Target, a YchJ-like middle NTF2-like domain-containing protein from Flavobacteriales: MNCPCCSGKSYEECCKPYHTGEKHAPTAEALMRSRFSAFAIPNGEYLMETTLPGKRKYHNKQDLQEWGEINEWTKLEIIQTPALNHVEFKAYYTDQDGHPQIHHEFSVFQKMHERWYYVSGEFLN

Starting nanobody: QLQLVESGGGLVQAGGSLRLSCTASGFSPTMGWFRQGPGKEREFVASIFLIEGNIYYADSVKGRFTISRDNAKNTLYLQMNSLKSEDTAVYYCAATYREVLTRVSEADYWGKGTRVTVSS

Backbone model:
């Protein structure tokens, strides 16, 4: 199946190795793509594991899982990567009422011990 | 169908504090608080999207009220500090499956409300 992250690769060749732990995302953008795919599958465990350890207390694995489940994720668009640890993106999805939605975010990432983690994001309208 | 139950309302003196709770019967990505004062229309107070939380506040409560969620309990809180007589209202919990909740028209679910009275 095509990878949900819209890389043009199969899931098996793109995000699956990250989700299974075989590899770690090598860049902030790769991590962002793998996290989008994790919402679409869904895979709340991966979303929690790739959240900065000190920030995990502000997240709920089941809520992340359920947010992924109730939406139909249709497209990821990377707008810009203005720094190694920054990604601006638009995530397109259909909500549970059938309405198309766009989640526009400027995200900050951090590399620790050779692994990238999601830190925080700012919603852009 | 999502059920929302508010609690914690009551009588409090101006300058005091009160904490409202709203328990949801299941998951909603976005929850918020609205209020309706005597003779007024229901108005937005605060909302939060997911736990990591894009948070919005009405200007009239910014800096005095804090919205938060308990990850494990499907519970929304509103900590209200430095209360004023103008904060007297019935406070309603609201929820939506959308990412933003700042207008009455955006809410998909409503609670029955809890009354807050701020005495001078």

The site on the target combines a helical stretch carrying D63, L64, E66, W67 and I70, the adjoining K57 to N60 segment, strand residues including Y93, H103 and F123, and a loop bearing Q96 and D97. Structures and rankings alike come from a predictive model, not from any assay. Each mutant is compared with the reference, the best design so far, which is initially the starting nanobody.

The first mutant pairs F49L with Y97D. Binder F49 rests against target W67, and binder Y97 against target Q96. It ranks lower, with no reliable pose. Two rings are gone and an acid is introduced near target D97, so either swap could be responsible.

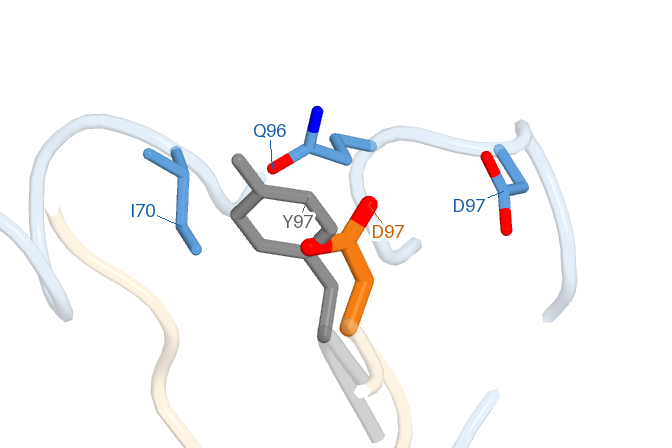
Y97D on the reference pose near target I70, Q96 and D97, with the old side chain gray, the new one orange and target residues blue. These views use one predicted model apiece and draw its polar contacts as dashes; some don't hold up in repeat predictions, and the text doesn't count them.

F27E replaces a ring that lies across target D63, E66 and W67. The ranking drops, and the binder cannot be placed with confidence. Glutamate probably gives up packing against the tryptophan while bringing negative charge toward two acids.

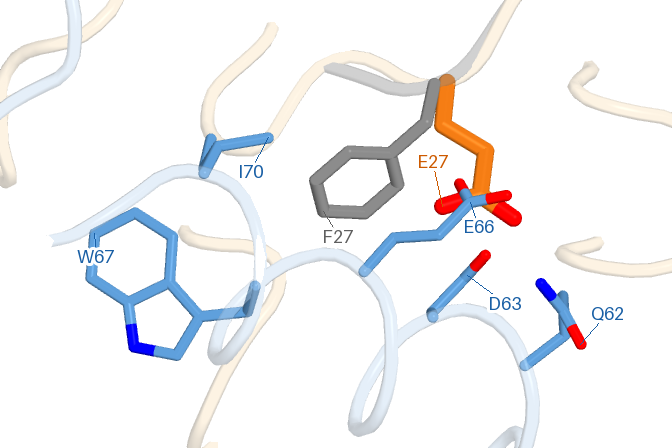
F27E on the reference pose, beside target D63, E66 and W67.

F27V comes together with I51V, which shortens an isoleucine touching target Y58 and H59. This mutant ranks lower, and its pose is uncertain. Both side chains stay hydrophobic, so lost reach is a plausible cause, though the two effects cannot be separated.

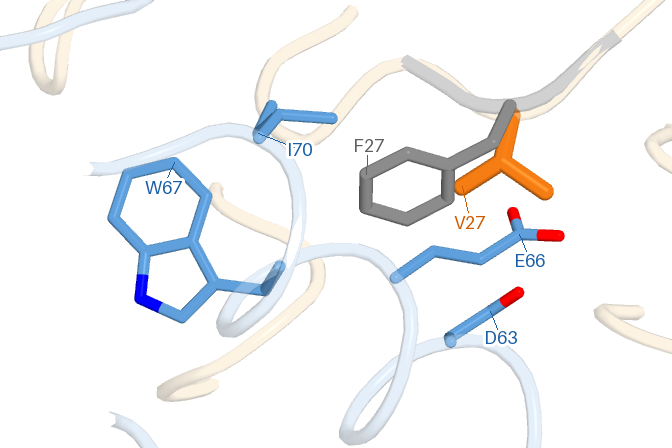
F27V on the reference pose, with target D63, E66, W67 and I70.

F49N changes only the phenylalanine at 49, a neighbor of target W67. The result ranks below the reference and yields no dependable complex. A small polar amide is presumably a poor substitute for a ring against the indole.

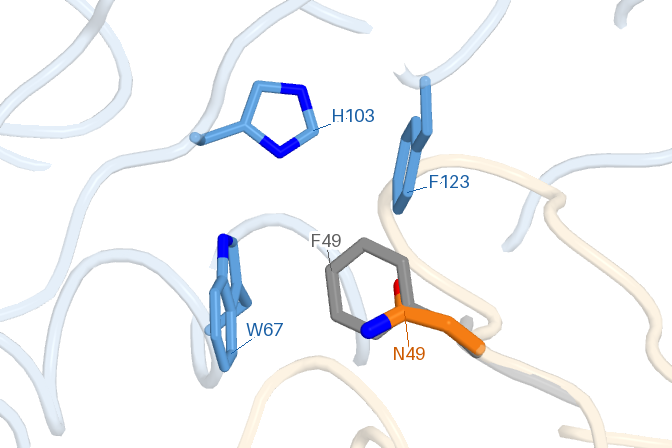
F49N on the reference pose, near target W67, H103 and F123.

I51Y puts a phenol where isoleucine meets target Y58 and H59. It ranks higher and becomes the reference. The tyrosine keeps the H59 contact, and binder E52 gains a salt bridge to target K55, so the benefit may come partly from repositioning the neighbor.

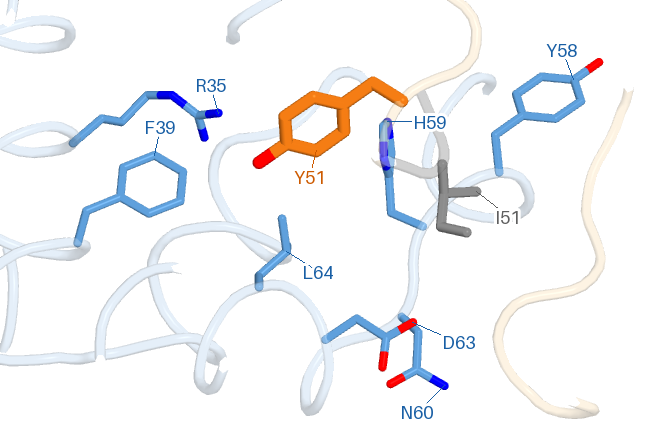
I51Y among target R35, Y58, H59 and L64.

F27K offers a positive charge in place of the ring covering target D63, E66 and W67. The mutant ranks far lower, without a trustworthy pose. Since both charges fare badly here, the position seems to depend on packing more than on complementing the acids.

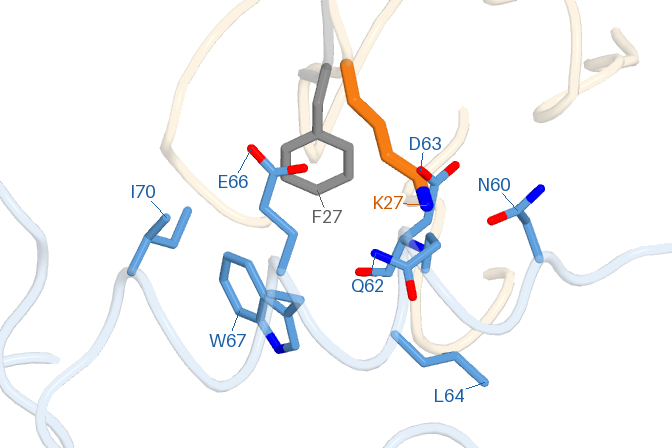
F27K on the reference pose, facing target D63, E66 and W67.

L50Y and N54E alter a leucine with no stable target contact and an asparagine that touches target F123. Together they rank far lower. No pose is firm enough to show why, although a carboxylate beside that phenyl ring could be costly.

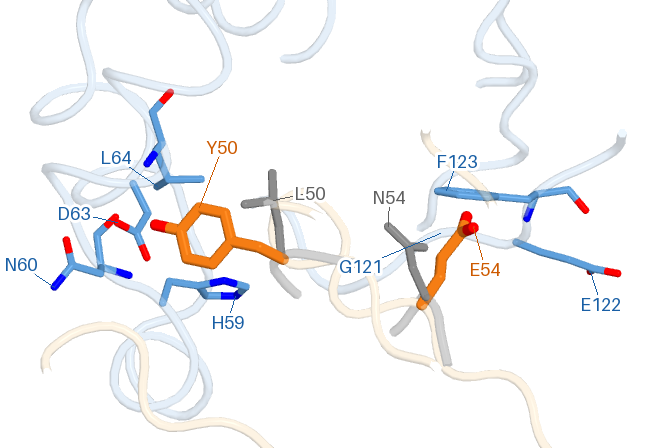
L50Y and N54E on the reference pose, with target D63, L64, E122 and F123.

E52T is combined with Y97R. Binder E52 pairs with target K55 and touches Y58, while binder Y97 lies along target D95 to D97 and hydrogen-bonds to D97. The ranking is essentially unchanged, so the reference stays. In a different pose, the threonine meets target F39, L64 and W67, its backbone bonding to H59, and the arginine forms a salt bridge with D97. Gains and losses may cancel.

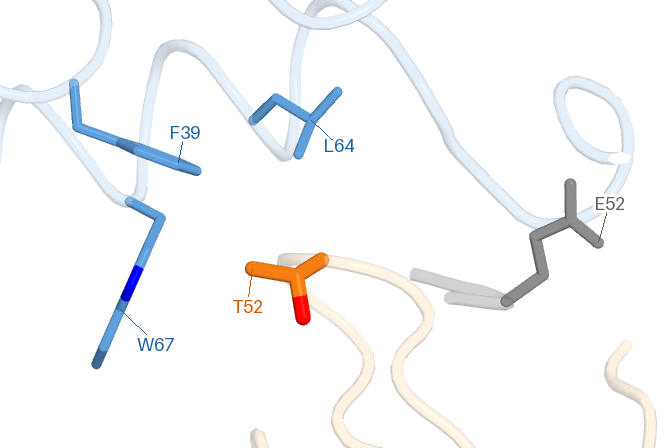
E52T near target F39, L64 and W67, with the old binder laid onto the new pose.

F27L trades the ring against target D63, E66 and W67 for a branched aliphatic group. It ranks far lower, and the prediction settles on no convincing arrangement. Hydrophobicity alone appears insufficient at 27.

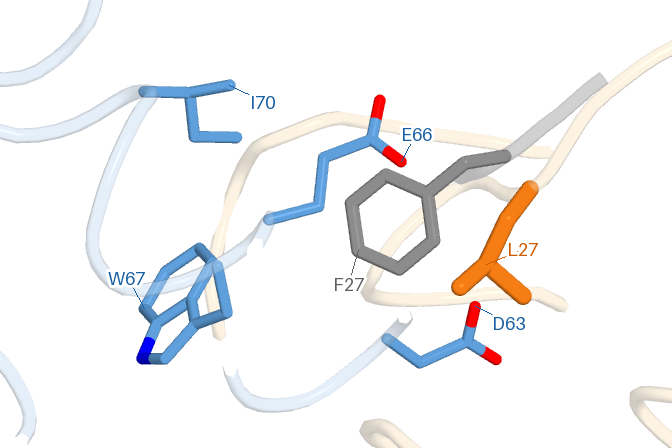
F27L on the reference pose, alongside target D63, E66 and W67.

F49M and Y97I remove two aromatics, the first touching target W67 and F123, the second the target's D95 to D97 stretch. The pair falls far below the reference, leaving the pose unresolved. Methionine lacks a flat face and isoleucine lacks a hydroxyl, and either loss might matter.

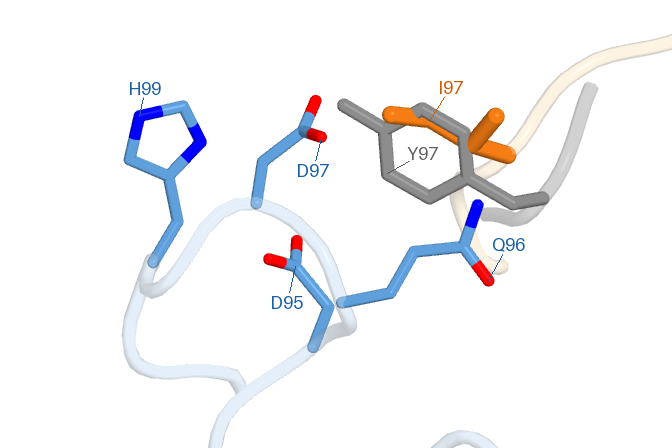
Y97I on the reference pose, by target D95, Q96 and D97.

L50F and G53L enlarge two binder residues that make no consistent contact with the target. This mutant ranks far higher, and both swaps are carried forward. The phenylalanine reaches target D63, L64 and W67, and the leucine reaches G121. Added nonpolar packing probably outweighs the accompanying loss of the salt bridge from binder E52 to target K55, but neither swap can take the credit alone.

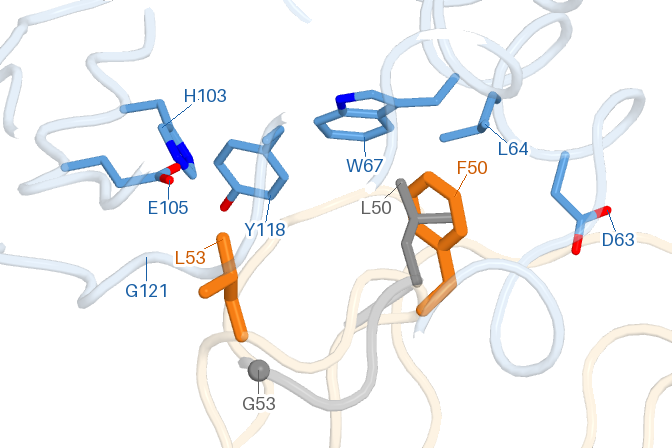
L50F and G53L with target D63, L64, W67 and G121.

E52F and L53N replace a glutamate now without a steady partner and the leucine against target G121. The combination ranks lower. Yet the new ring contacts target F39, L64, W67 and F123, its backbone bonds to H59, and the asparagine bonds to the backbone of Y58. These contacts do not explain the decline.

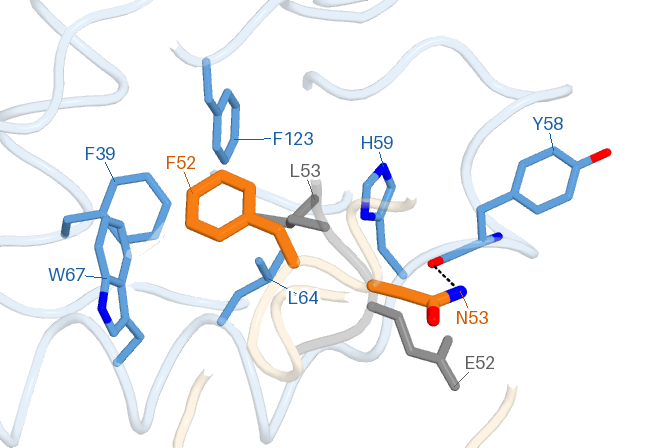
E52F and L53N among target F39, Y58, W67 and F123, with the old binder laid onto the new pose.

E52T changes the same unpartnered glutamate, this time with Y97K, at a tyrosine touching target I70 and Q96. The ranking is far lower. The binder adopts another pose, with the threonine backbone bonded to target H59 and the lysine paired with target D97. That salt bridge may not repay the lost tyrosine packing, though the shift in pose clouds the interpretation.

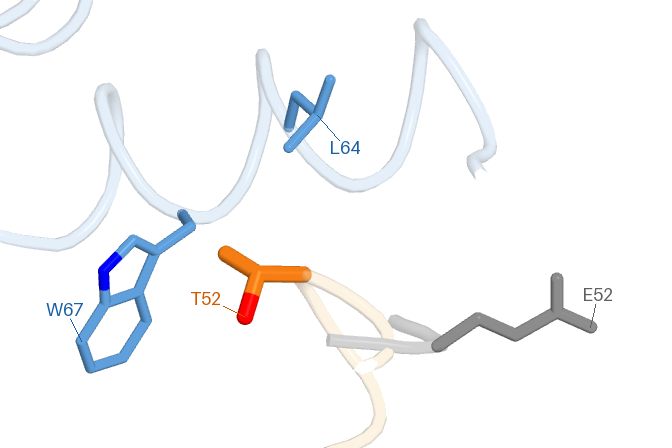
E52T beside target L64 and W67, with the old binder laid onto the new pose.

F49I and Y51A take away a ring on target W67 and a tyrosine that now hydrogen-bonds to target R35 and contacts H59, L64 and Y118. The mutant ranks far lower and has no well-defined pose. Removing so much contact surface at once is the likely cause.

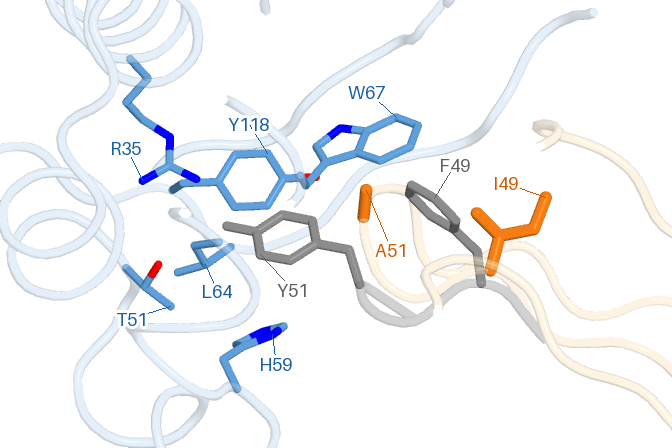
Y51A and F49I on the reference pose, with target R35, H59, L64, W67 and Y118.

F27L is now made in the current reference, where the ring still spans target D63, E66 and W67. It comes out far lower, this time with an interpretable pose. Leucine keeps D63 and E66 but misses W67, suggesting that reaching the tryptophan is the ring's main contribution. Other contacts shift too: binder F50 leaves target L64, and binder E52 regains target K55.

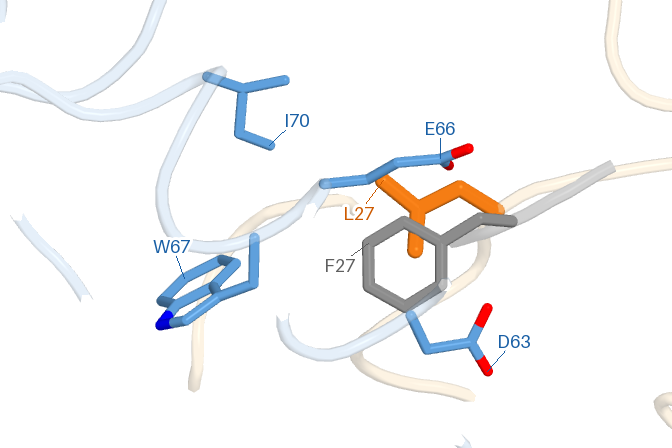
F27L with target D63, E66, W67 and I70.

Y51I and E52T replace the tyrosine contacting target R35, H59, L64 and Y118, and the glutamate with no steady contact. The pair ranks higher and becomes the reference. The isoleucine settles against target F39, D63, L64 and W67, and the threonine against F123. Binder L53 now meets target Y58 and H59, binder N54 bonds to the backbone of target G121, and binder F50 loses its helix contacts. Isoleucine ranks below tyrosine in the starting background, so its value here probably depends on the rearranged loop, which lets it take over the hydrophobic patch from F50.

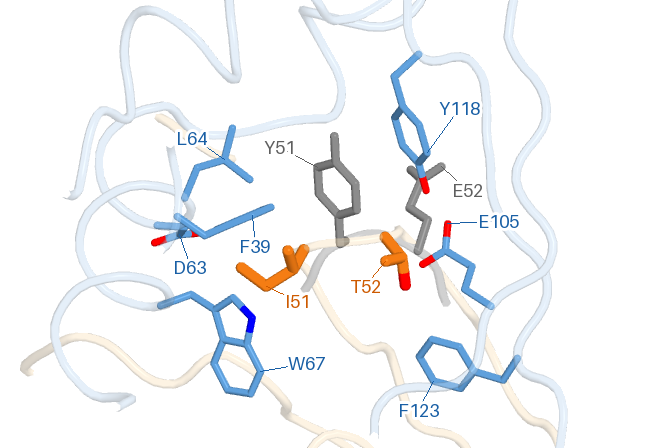
Y51I and E52T among target F39, D63, L64, W67 and F123.

This is the best design overall, ranking far above the start with a confidently predicted interface. It carries L50F, E52T and G53L, with position 51 back at isoleucine.

Final nanobody: QLQLVESGGGLVQAGGSLRLSCTASGFSPTMGWFRQGPGKEREFVASIFFITLNIYYADSVKGRFTISRDNAKNTLYLQMNSLKSEDTAVYYCAATYREVLTRVSEADYWGKGTRVTVSS

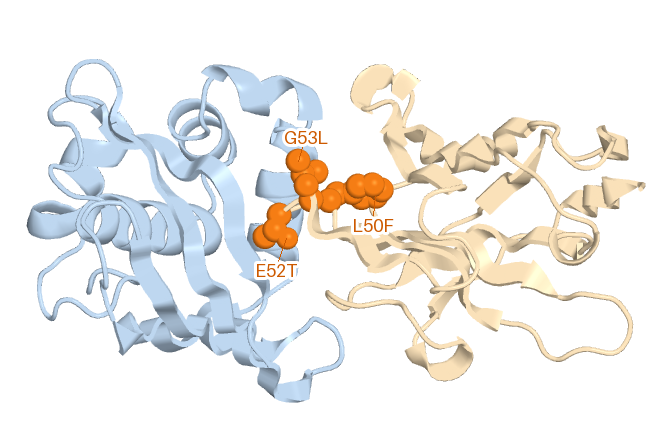
The whole final complex, with the target pale blue, the binder pale orange and side chains that differ from the start as orange spheres.

The predictions favor a binder that surrounds target W67. Phenylalanine is preferred at binder positions 27 and 49, since every mutant replacing either ranks lower. The evidence is cleanest at 27, where an acid, a base and leucine each lose as single swaps. At 49, only asparagine is tested alone.

The binder loop from 50 to 54 does best with a largely hydrophobic set of side chains, judged as a unit. I51 covers target F39, L64 and W67, L53 lies against target Y58 and H59, and the small, neutral T52 and N54 meet target F123. Binder F50 remains, though without a steady contact.

Polar contacts border this core in the model. Binder R69 and R98 pair with target D63 and D97 respectively, binder N71 bonds to the target backbone from K57 to H59, and binder E99 bonds to target Y93 and H103, although no swap tests these. Tyrosine is a reasonable choice at binder 97, where arginine ties in one double mutant. The predictions argue against shrinking or charging the rings at 27 and 49, and against assuming that an extra salt bridge or more contacts will raise a design's rank.